# Side-chain substitutions in a nanobody against a MarR family regulator

The target is a MarR family transcriptional regulator from Methanogenium.

Target sequence: MDVPLPSDLPPGALISIIYRSRNRILGEWASQAGIPVAVMSPLIYLAKHPGATQDEISRRMMIDKAAVARAIRQLEDGGYLTRIPDEANRRRYCISLTEAGIRLAEDAIAASDELDRTITTDVPQEAVPYLLPLLRSMAYTSSIVAKNRDIPGNDTDNTDTFN

Starting nanobody, numbered sequentially along the chain: QVQLQESGGGLVQAGGSLRLSCAASGTTDIVGDMGWYRQAPGKEREFVAAISLLGFTKYADSVKGRFTISRDNAKNTVYLQMNSLKPEDTAVYYCAVELRRRGSRETYIYWGQGTQVTVSS

Predicted complex (target, then binder):
Amino acid sequence: MDVPLPSDLPPGALISIIYRSRNRILGEWASQAGIPVAVMSPLIYLAKHPGATQDEISRRMMIDKAAVARAIRQLEDGGYLTRIPDEANRRRYCISLTEAGIRLAEDAIAASDELDRTITTDVPQEAVPYLLPLLRSMAYTSSIVAKNRDIPGNDTDNTDTFN
Amino acid sequence: QVQLQESGGGLVQAGGSLRLSCAASGTTDIVGDMGWYRQAPGKEREFVAAISLLGFTKYADSVKGRFTISRDNAKNTVYLQMNSLKPEDTAVYYCAVELRRRGSRETYIYWGQGTQVTVSS
């Protein structure tokens, strides 16, 4: 028996519920596929952006560098990717999926797509065209705001959090 | 080409049970939704049950509580446990598998040859 969510949840709480619920379901799928759920985002990114670097994945997906490095190691140990020194900068590697890695990424994309369709089933039809643009806008702005806190002098001693 | 190996049908007394299975092989395409439709003589094919890649299930109202669908993704196999069978459940049961072509968002449905289920009074 399903109990409705509290009507007064703020957007941040709703985002967190969606994130945790998606991770629980995809975690079960990933376990059956023999991979940690944490490798899914880097894997899917690499399928769409062959030759990406670890830094690129970290910046574009908002995943900390240590977590990206662990995910890349796990995928490499599984035979799903190779790395080649970047001709322009020998201290970094361009990463490409193997054929097995491409197939795994396609499986992961199919699972992710199904879950996204499932959790949006009850979105009102008139709202459907706005769903992706709204989410993209929030994801973009949040990433920019988060990155700006890393610039020296942008860390503010503002007390807005006291409210 | 996709191959579906269907089994588990037959003749059973009312109130009895049967378990259908359908195994998909012979494809590199992604096996998505799997399920069952049925067709009784003189009637249109009707939905029975389906299970998604992630395990979400749907049932026709006429079978809820009596039938259970499950899948084994390692074997690309779907199972339909049919309990408390009624003469009205008599039909040819068709496995249906939704496949997604690799490198594409294109999907298509592949149908089994069908399995006769007969429930006697």
């Amino acid at each position: 028996m399903d109990v409705p969510l509290p009507s007064d949840l703020p957007p941040g709480a709703l985002i967190s519920i969606i994130y945790r619920s998606r991770n629980r379901i995809l975690g079960e799928w990933a376990s059956q596929a023999g991979i940690p759920v944490a490798v899914m985002s880097p894997l899917i990114y690499l399928a769409k952006h062959p030759g990406a670097t670890q830094d690129e994945i970290s910046r574009r997906m908002m995943i900390d560098k240590a977590a990206v490095a662990r995910a890349i190691r796990q995928l490499e140990d599984g035979g799903y990717l190779t790395r080649i020194p970047d001709e322009a900068n020998r201290r970094r590697y361009c990463i490409s999926l193997t054929e097995a890695g491409i197939r795994l990424a396609e499986d992961a994309i199919a699972a992710s797509d199904e879950l996204d369709r499932t959790i949006t089933t009850d979105v009102p039809q008139e709202a459907v065209p706005y769903l992706l643009p709204l989410l993209r806008s929030m994801a973009y702005t949040s990433s920019i705001v988060a990155k700006n806190r890393d610039i020296p002098g942008n860390d503010t001693d503002n007390t807005d959090t006291f409210n | 080409q996709v191959q579906l190996q269907e089994s588990g049908g037959g003749l059973v007394q009312a109130g009895g049970s049967l378990r259908l299975s359908c195994a998909a092989s012979g494809t590199t395409d992604i096996v998505g939704d799997m399920g069952w439709y049925r067709q009784a003589p003189g009637k249109e094919r009707e939905f029975v049950a389906a299970i998604s890649l992630l395990g979400f299930t749907k049932y026709a109202d006429s079978v809820k509580g009596r039938f259970t669908i499950s899948r084994d993704n390692a074997k690309n196999t779907v199972y339909l446990q049919m309990n408390s069978l009624k003469p009205e459940d008599t039909a040819v049961y068709y496995c249906a598998v939704e496949l997604r072509r690799r490198g594409s968002r294109e999907t298509y449905i592949y149908w089994g040859q069908g399995t006769q289920v007969t429930v006697s009074s």

All structures and binding effects here are computed rather than measured, and may be mistaken.

1. L54I, in the binder's CDR2, produces weaker predicted binding. Leu54 lies against a largely hydrophobic patch formed by target Ile25, Trp29, Ala111, Glu114 and Leu115. Isoleucine, which branches nearer the backbone, keeps all but Trp29, which binder Leu53 picks up. Binder Arg100 also loses its salt bridge to target Asp113, so the cost may extend beyond the substituted site. The starting design remains the parent sequence.

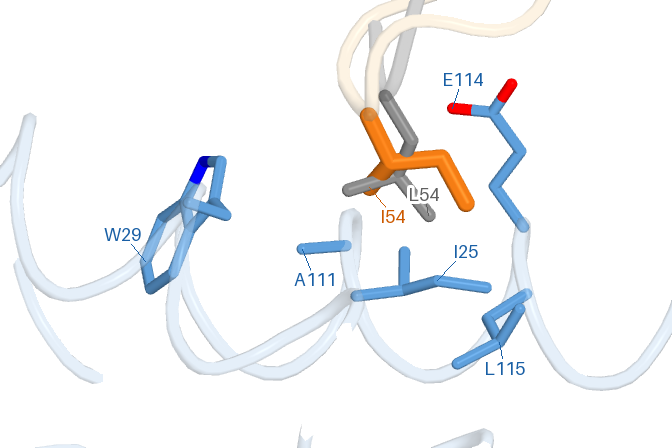
L54I, with the old side chain in gray, the new one in orange, and target Ile25, Trp29, Ala111, Glu114 and Leu115 in blue. In every panel, a dashed line is a polar contact in that particular model; the text counts only contacts that most of the models share.

2. Calculations indicate that L54I, F56Y and R100F together strongly disfavor complex formation. In the parent, CDR2 Phe56 touches target Ile25, Leu115 and Thr118. The variant adds a hydroxyl there, reshapes position 54 and removes the CDR3 charge that pairs with target Asp113. No reliable binding geometry emerges, and the three effects cannot be separated.

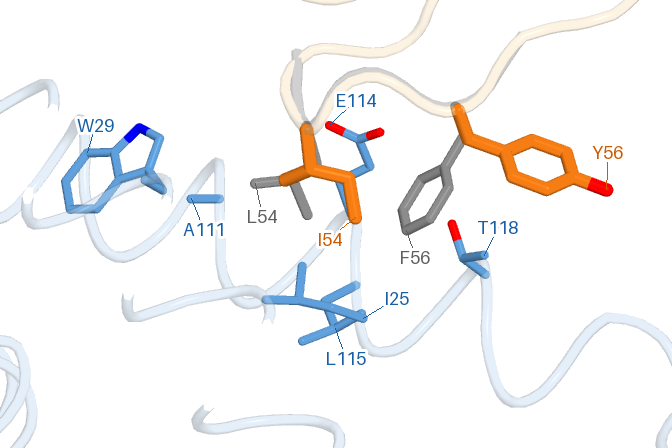
L54I and F56Y laid onto the parent's pose, beside target Ile25, Trp29, Leu115 and Thr118.

3. In the model, combining V31I in CDR1 with R105E and Y108E in CDR3 appears to compromise binding. Binder positions 31 and 108 make no lasting target contact before or after. Arg105 pairs with target Asp113, whereas glutamate finds no partner, and binder Arg100 loses its bridge too. Added negative charge plausibly suits this acidic helix poorly.

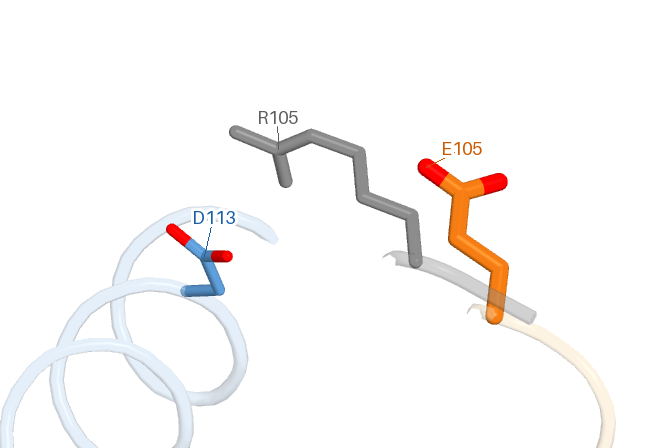
R105E beside target Asp113.

4. Judged against the parent sequence, the I30K, L54V and R102W variant has a far looser predicted hold. In the parent, CDR1 Ile30 rests on target Glu106 and Ala110, while CDR3 Arg102 forms salt bridges with target Glu106 and Asp107. Tryptophan cannot supply that charge, and valine offers the hydrophobic patch less surface. Both explanations are inferences, since the variant cannot be placed with confidence.

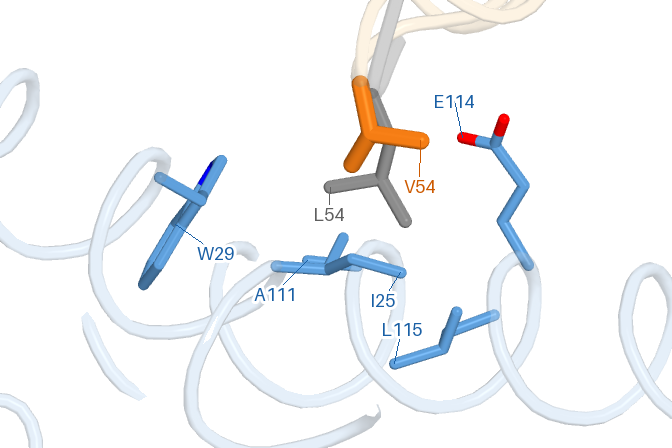
L54V superimposed on the parent's pose, among target Ile25, Trp29, Ala111, Glu114 and Leu115.

5. The binder carrying L53E, F56L and R105K falls far short of the parent sequence in computed binding. CDR2 Leu53 covers target Ala110 and Ala111, so glutamate would put a charge on nonpolar surface near target Glu114. The other substitutions remove an aromatic ring and shorten the partner of target Asp113. The model settles on no dependable arrangement.

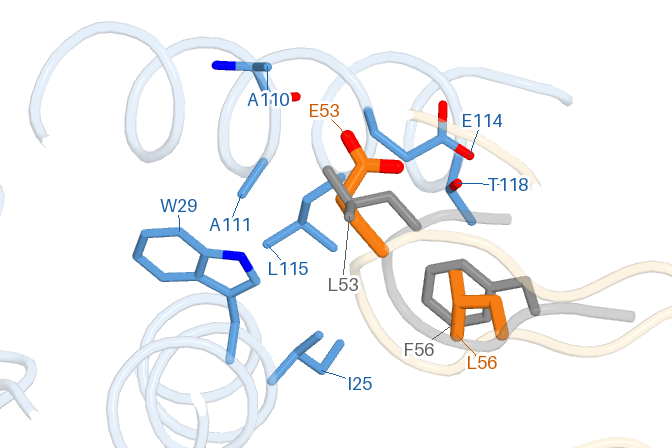
L53E and F56L with target Ile25, Ala110, Ala111, Glu114, Leu115 and Thr118.

6. What L54G, F56Y and R100Q produce is much weaker predicted binding. Glycine removes the binder side chain that fills the hydrophobic patch, tyrosine adds polarity nearby, and glutamine cannot form a salt bridge with target Asp113. Any of these may contribute, as the variant's own contacts are unresolved.

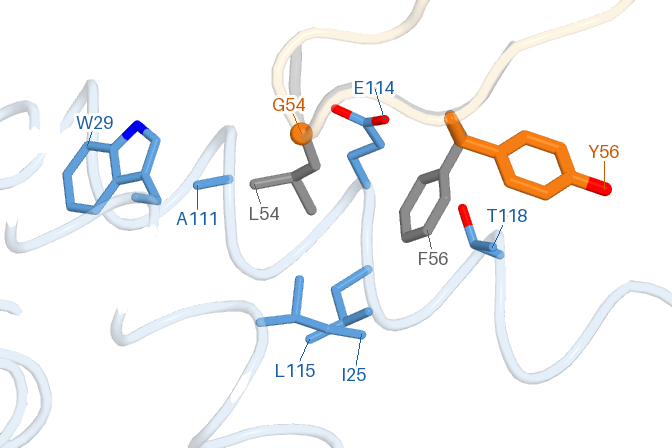
L54G and F56Y overlaid on the parent's pose, near target Ile25, Trp29, Leu115 and Thr118.

7. By calculation, I30F, R102G and G103K strongly disfavor the complex. Binder position 102 gives up the side chain that reaches target Glu106 and Asp107. Bulk is added at position 30 and at Gly103, whose backbone hydrogen-bonds to target Glu106. The new lysine apparently fails to compensate, though there is no trustworthy structure to show why.

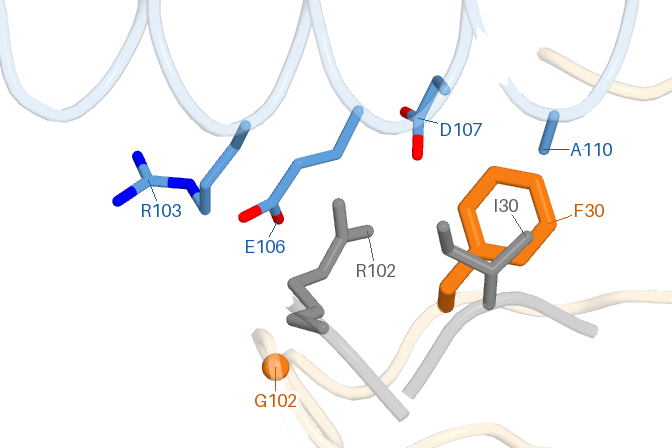
I30F and R102G with target Arg103, Glu106, Asp107 and Ala110.

8. L53M appears to boost binding in the model. Methionine keeps leucine's contacts with target Ala110 and Ala111 and the backbone hydrogen bond to Glu114, and its longer, flexible chain also reaches target Trp29. Sulfur packs well against aromatic rings, which may explain a gain that comes even as binder Arg100 and Arg105 lose their bridges to target Asp113. This variant becomes the parent sequence.

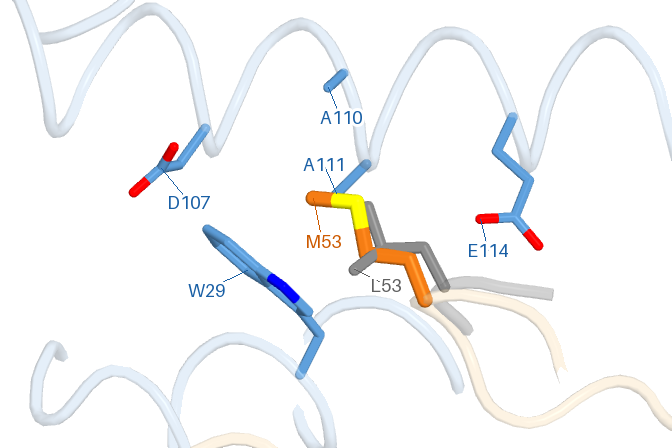
L53M with target Trp29, Asp107, Ala110, Ala111 and Glu114.

9. Compared with the new parent, the S52T, F56I and R102K variant has a much looser computed grip. CDR2 Ser52 hydrogen-bonds to target Glu114, and binder Arg102 engages target Glu106, Asp107 and the Arg103 backbone. Threonine may crowd the first site, and lysine lacks arginine's broad array of hydrogen-bond donors. With the Phe56 ring also gone and the placement uncertain, no single cause can be assigned.

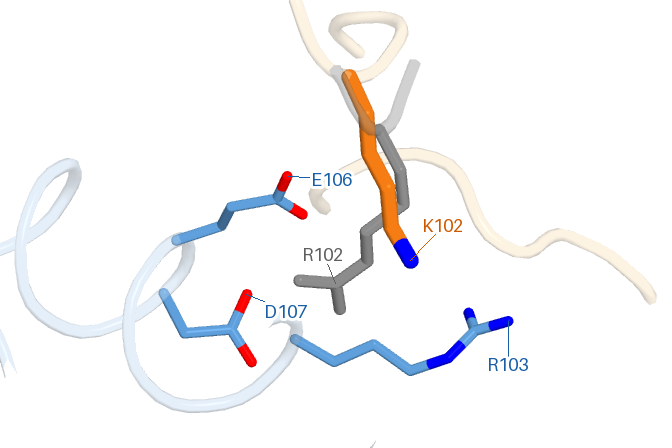
R102K with target Arg103, Glu106 and Asp107.

10. L54I, now alongside Met53, yields weaker predicted binding. As in variant 1, isoleucine loses leucine's contact with target Trp29, and binder Gly103 loses its backbone hydrogen bond to target Glu106. The repetition suggests that side-chain shape matters in these backgrounds, even at equal size.

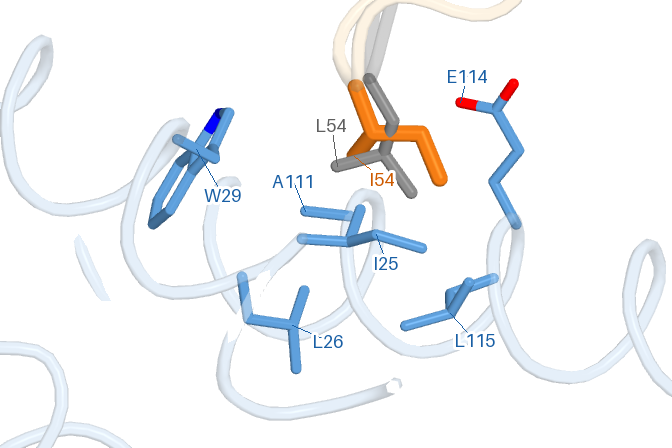
L54I with target Ile25, Leu26, Trp29, Ala111, Glu114 and Leu115.

11. The calculations have I30H, F56N and R102K weighing heavily against complex formation. Two hydrophobic binder side chains become polar, and lysine again replaces the arginine that spans target Glu106 and Asp107. Poorer packing and lost hydrogen bonds are both plausible, but no credible complex is available to distinguish them.

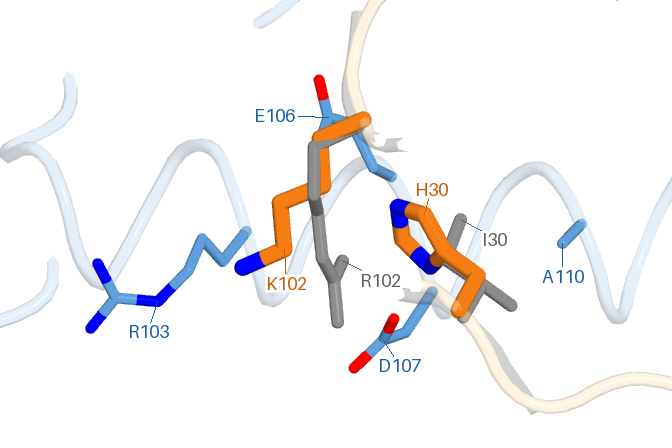
I30H and R102K placed on the parent's pose, beside target Arg103, Glu106, Asp107 and Ala110.

12. T28D and I30T in CDR1, with S104T in CDR3, appear to strengthen modelled binding. Thr30 exchanges isoleucine's packing on target Glu106 and Ala110 for contact and a hydrogen bond with Asp107. Binder Arg100 regains its bridge to target Asp113, and Arg102 gains one to target Glu99 while releasing target Arg103. These polar gains may outweigh the placement of Asp28 near the like-charged Glu99; Thr104, like serine, makes no stable contact. All three substitutions pass into the parent sequence.

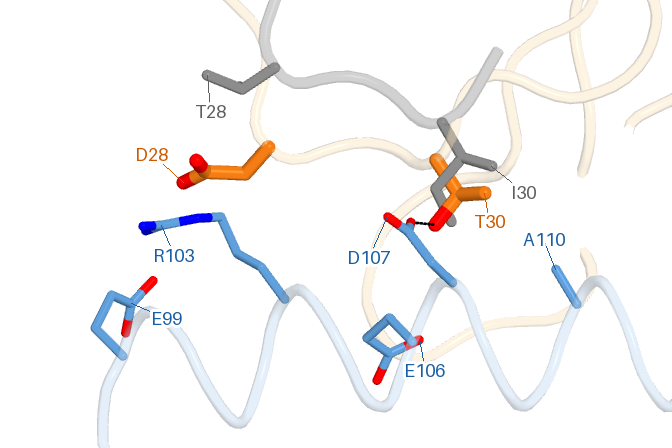
I30T and T28D with target Glu99, Arg103, Glu106, Asp107 and Ala110.

13. Against the parent sequence, the I109T variant's predicted hold is neither appreciably firmer nor looser. Neither side chain at this CDR3 position engages the target consistently, which probably explains the indifference. The substitution is not retained.

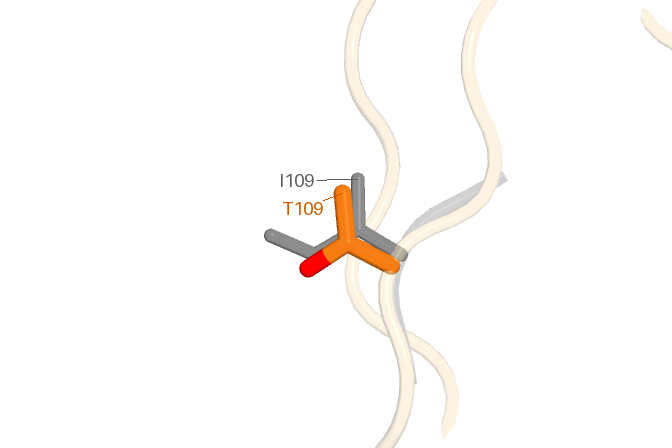
I109T, with no target residue close enough to be drawn.

14. The binder carrying G32M, L54I and F56I outperforms the parent sequence in predicted binding. CDR1 Met32 reaches target Ala110, where glycine made no steady contact, and Ile56 preserves phenylalanine's contact with target Thr118. Ile54 loses a backbone hydrogen bond to target Glu114 but this time keeps Trp29, which binder Met53 relinquishes. Since L54I alone fared worse twice, its effect may depend on its neighbors, or they may simply outweigh it. All three are carried forward.

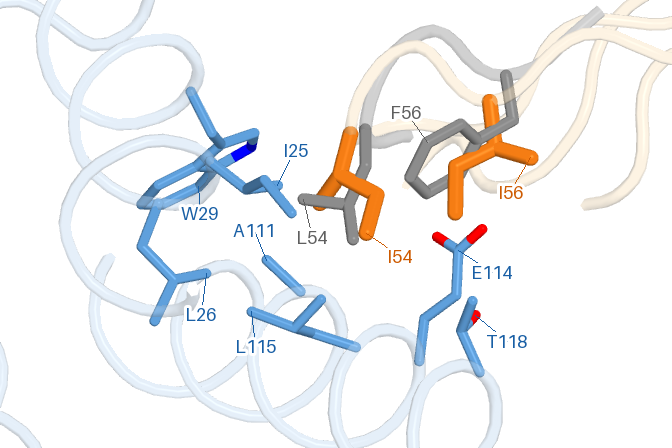
L54I and F56I with target Ile25, Trp29, Ala111, Glu114, Leu115 and Thr118.

15. T30M, R102Y and G103D produce weaker computed binding. Binder Met30 touches more of the helix but loses threonine's hydrogen bond to target Asp107. Tyr102 hydrogen-bonds to that aspartate yet forfeits both of arginine's salt bridges, and Asp103 loses glycine's backbone bond to target Glu106. Extra packing seems a poor exchange for these polar contacts, even with a new bridge from binder Arg105 to Glu106.

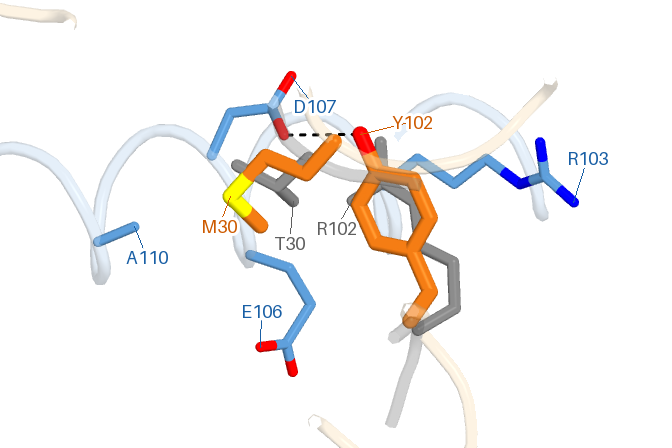
R102Y and T30M with target Arg103, Glu106, Asp107 and Ala110.

16. Calculations indicate that D28S, I54K and R100W sharply disfavor association. In the parent, Asp28 touches target Arg103, Ile54 occupies the hydrophobic patch, and Arg100 lies near the like-charged target Arg117. Burying lysine in that patch is a likely penalty, though it is not tested alone and the variant's position on the target is uncertain.

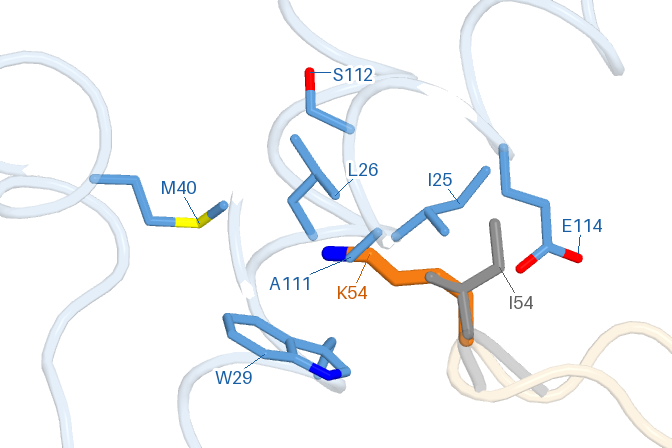
I54K laid onto the parent's pose, among target Ile25, Leu26, Trp29, Met40, Ala111, Ser112 and Glu114.

17. In the model, M53F, I56N and R102Y appear to compromise binding severely. Binder Phe53 adds contacts with target Trp29 and Asp107, but Asn56 only grazes target Glu114 and Thr118. Tyr102 loses arginine's salt bridges and merely brushes target Ile102. The losses at these two positions probably outweigh the broader contact at 53, and the parent sequence stands.

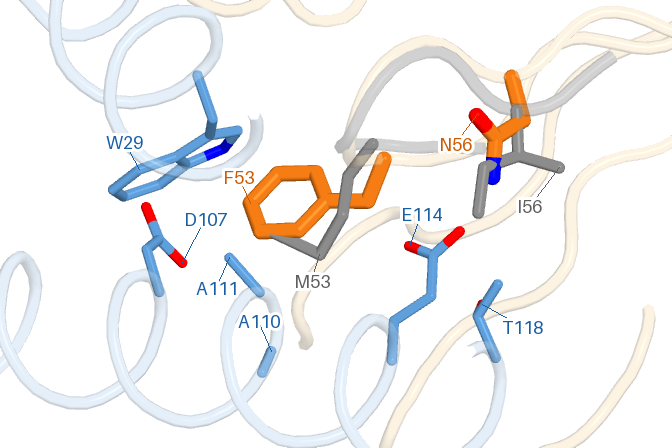
M53F and I56N with target Trp29, Asp107, Ala110, Ala111, Glu114 and Thr118.

The best design overall is variant 14, which carries T28D, I30T, G32M, L53M, L54I, F56I and S104T. It is predicted to bind far better than the starting nanobody, and its interface is modelled with confidence.

Final sequence: QVQLQESGGGLVQAGGSLRLSCAASGTDDTVMDMGWYRQAPGKEREFVAAISMIGITKYADSVKGRFTISRDNAKNTVYLQMNSLKPEDTAVYYCAVELRRRGTRETYIYWGQGTQVTVSS

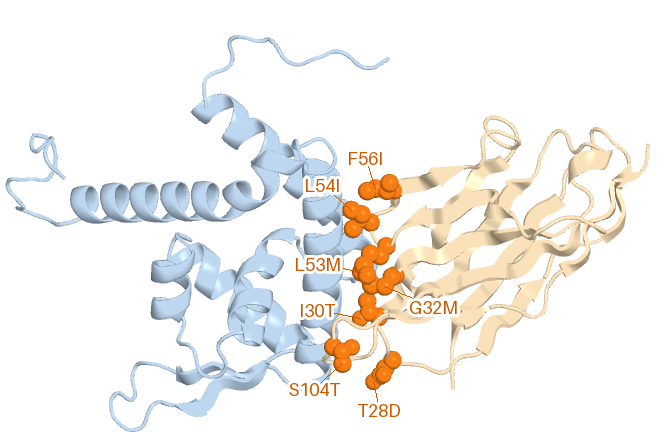
The final complex, with the target in pale blue, the binder in pale orange and the side chains that differ from the start as orange spheres.

The predictions favor a binder that meets this helical surface with two kinds of chemistry. The first is hydrophobic and centers on CDR2. Binder position 54 suits leucine, or isoleucine in the final context, against target Ile25, Trp29, Ala111 and Leu115. Position 56 takes phenylalanine or, again in that context, isoleucine against target Thr118. Methionine at 53, over target Ala110 and Ala111, is the only substitution shown to help by itself, and binder Met32 extends that packing.

The second is polar. Binder Arg102 pairs with target Glu106 and Asp107, supported by hydrogen bonds from binder Thr30 and the Gly103 backbone. Binder Ser52 bonds to target Glu114, and framework Asn73 to target Gln32. Binder Arg105 pairs with target Asp113, although bridges to that aspartate can be lost in a variant that still improves.

The predictions argue against replacing binder Arg102, shrinking position 54, putting charged or polar side chains at 53, 54 or 56, and adding acidic residues to CDR3. Each caution rests on variants with several substitutions, so it is best read as a pattern: keep nonpolar side chains on the hydrophobic patch, and face the target's carboxylates with arginine and hydrogen-bond donors.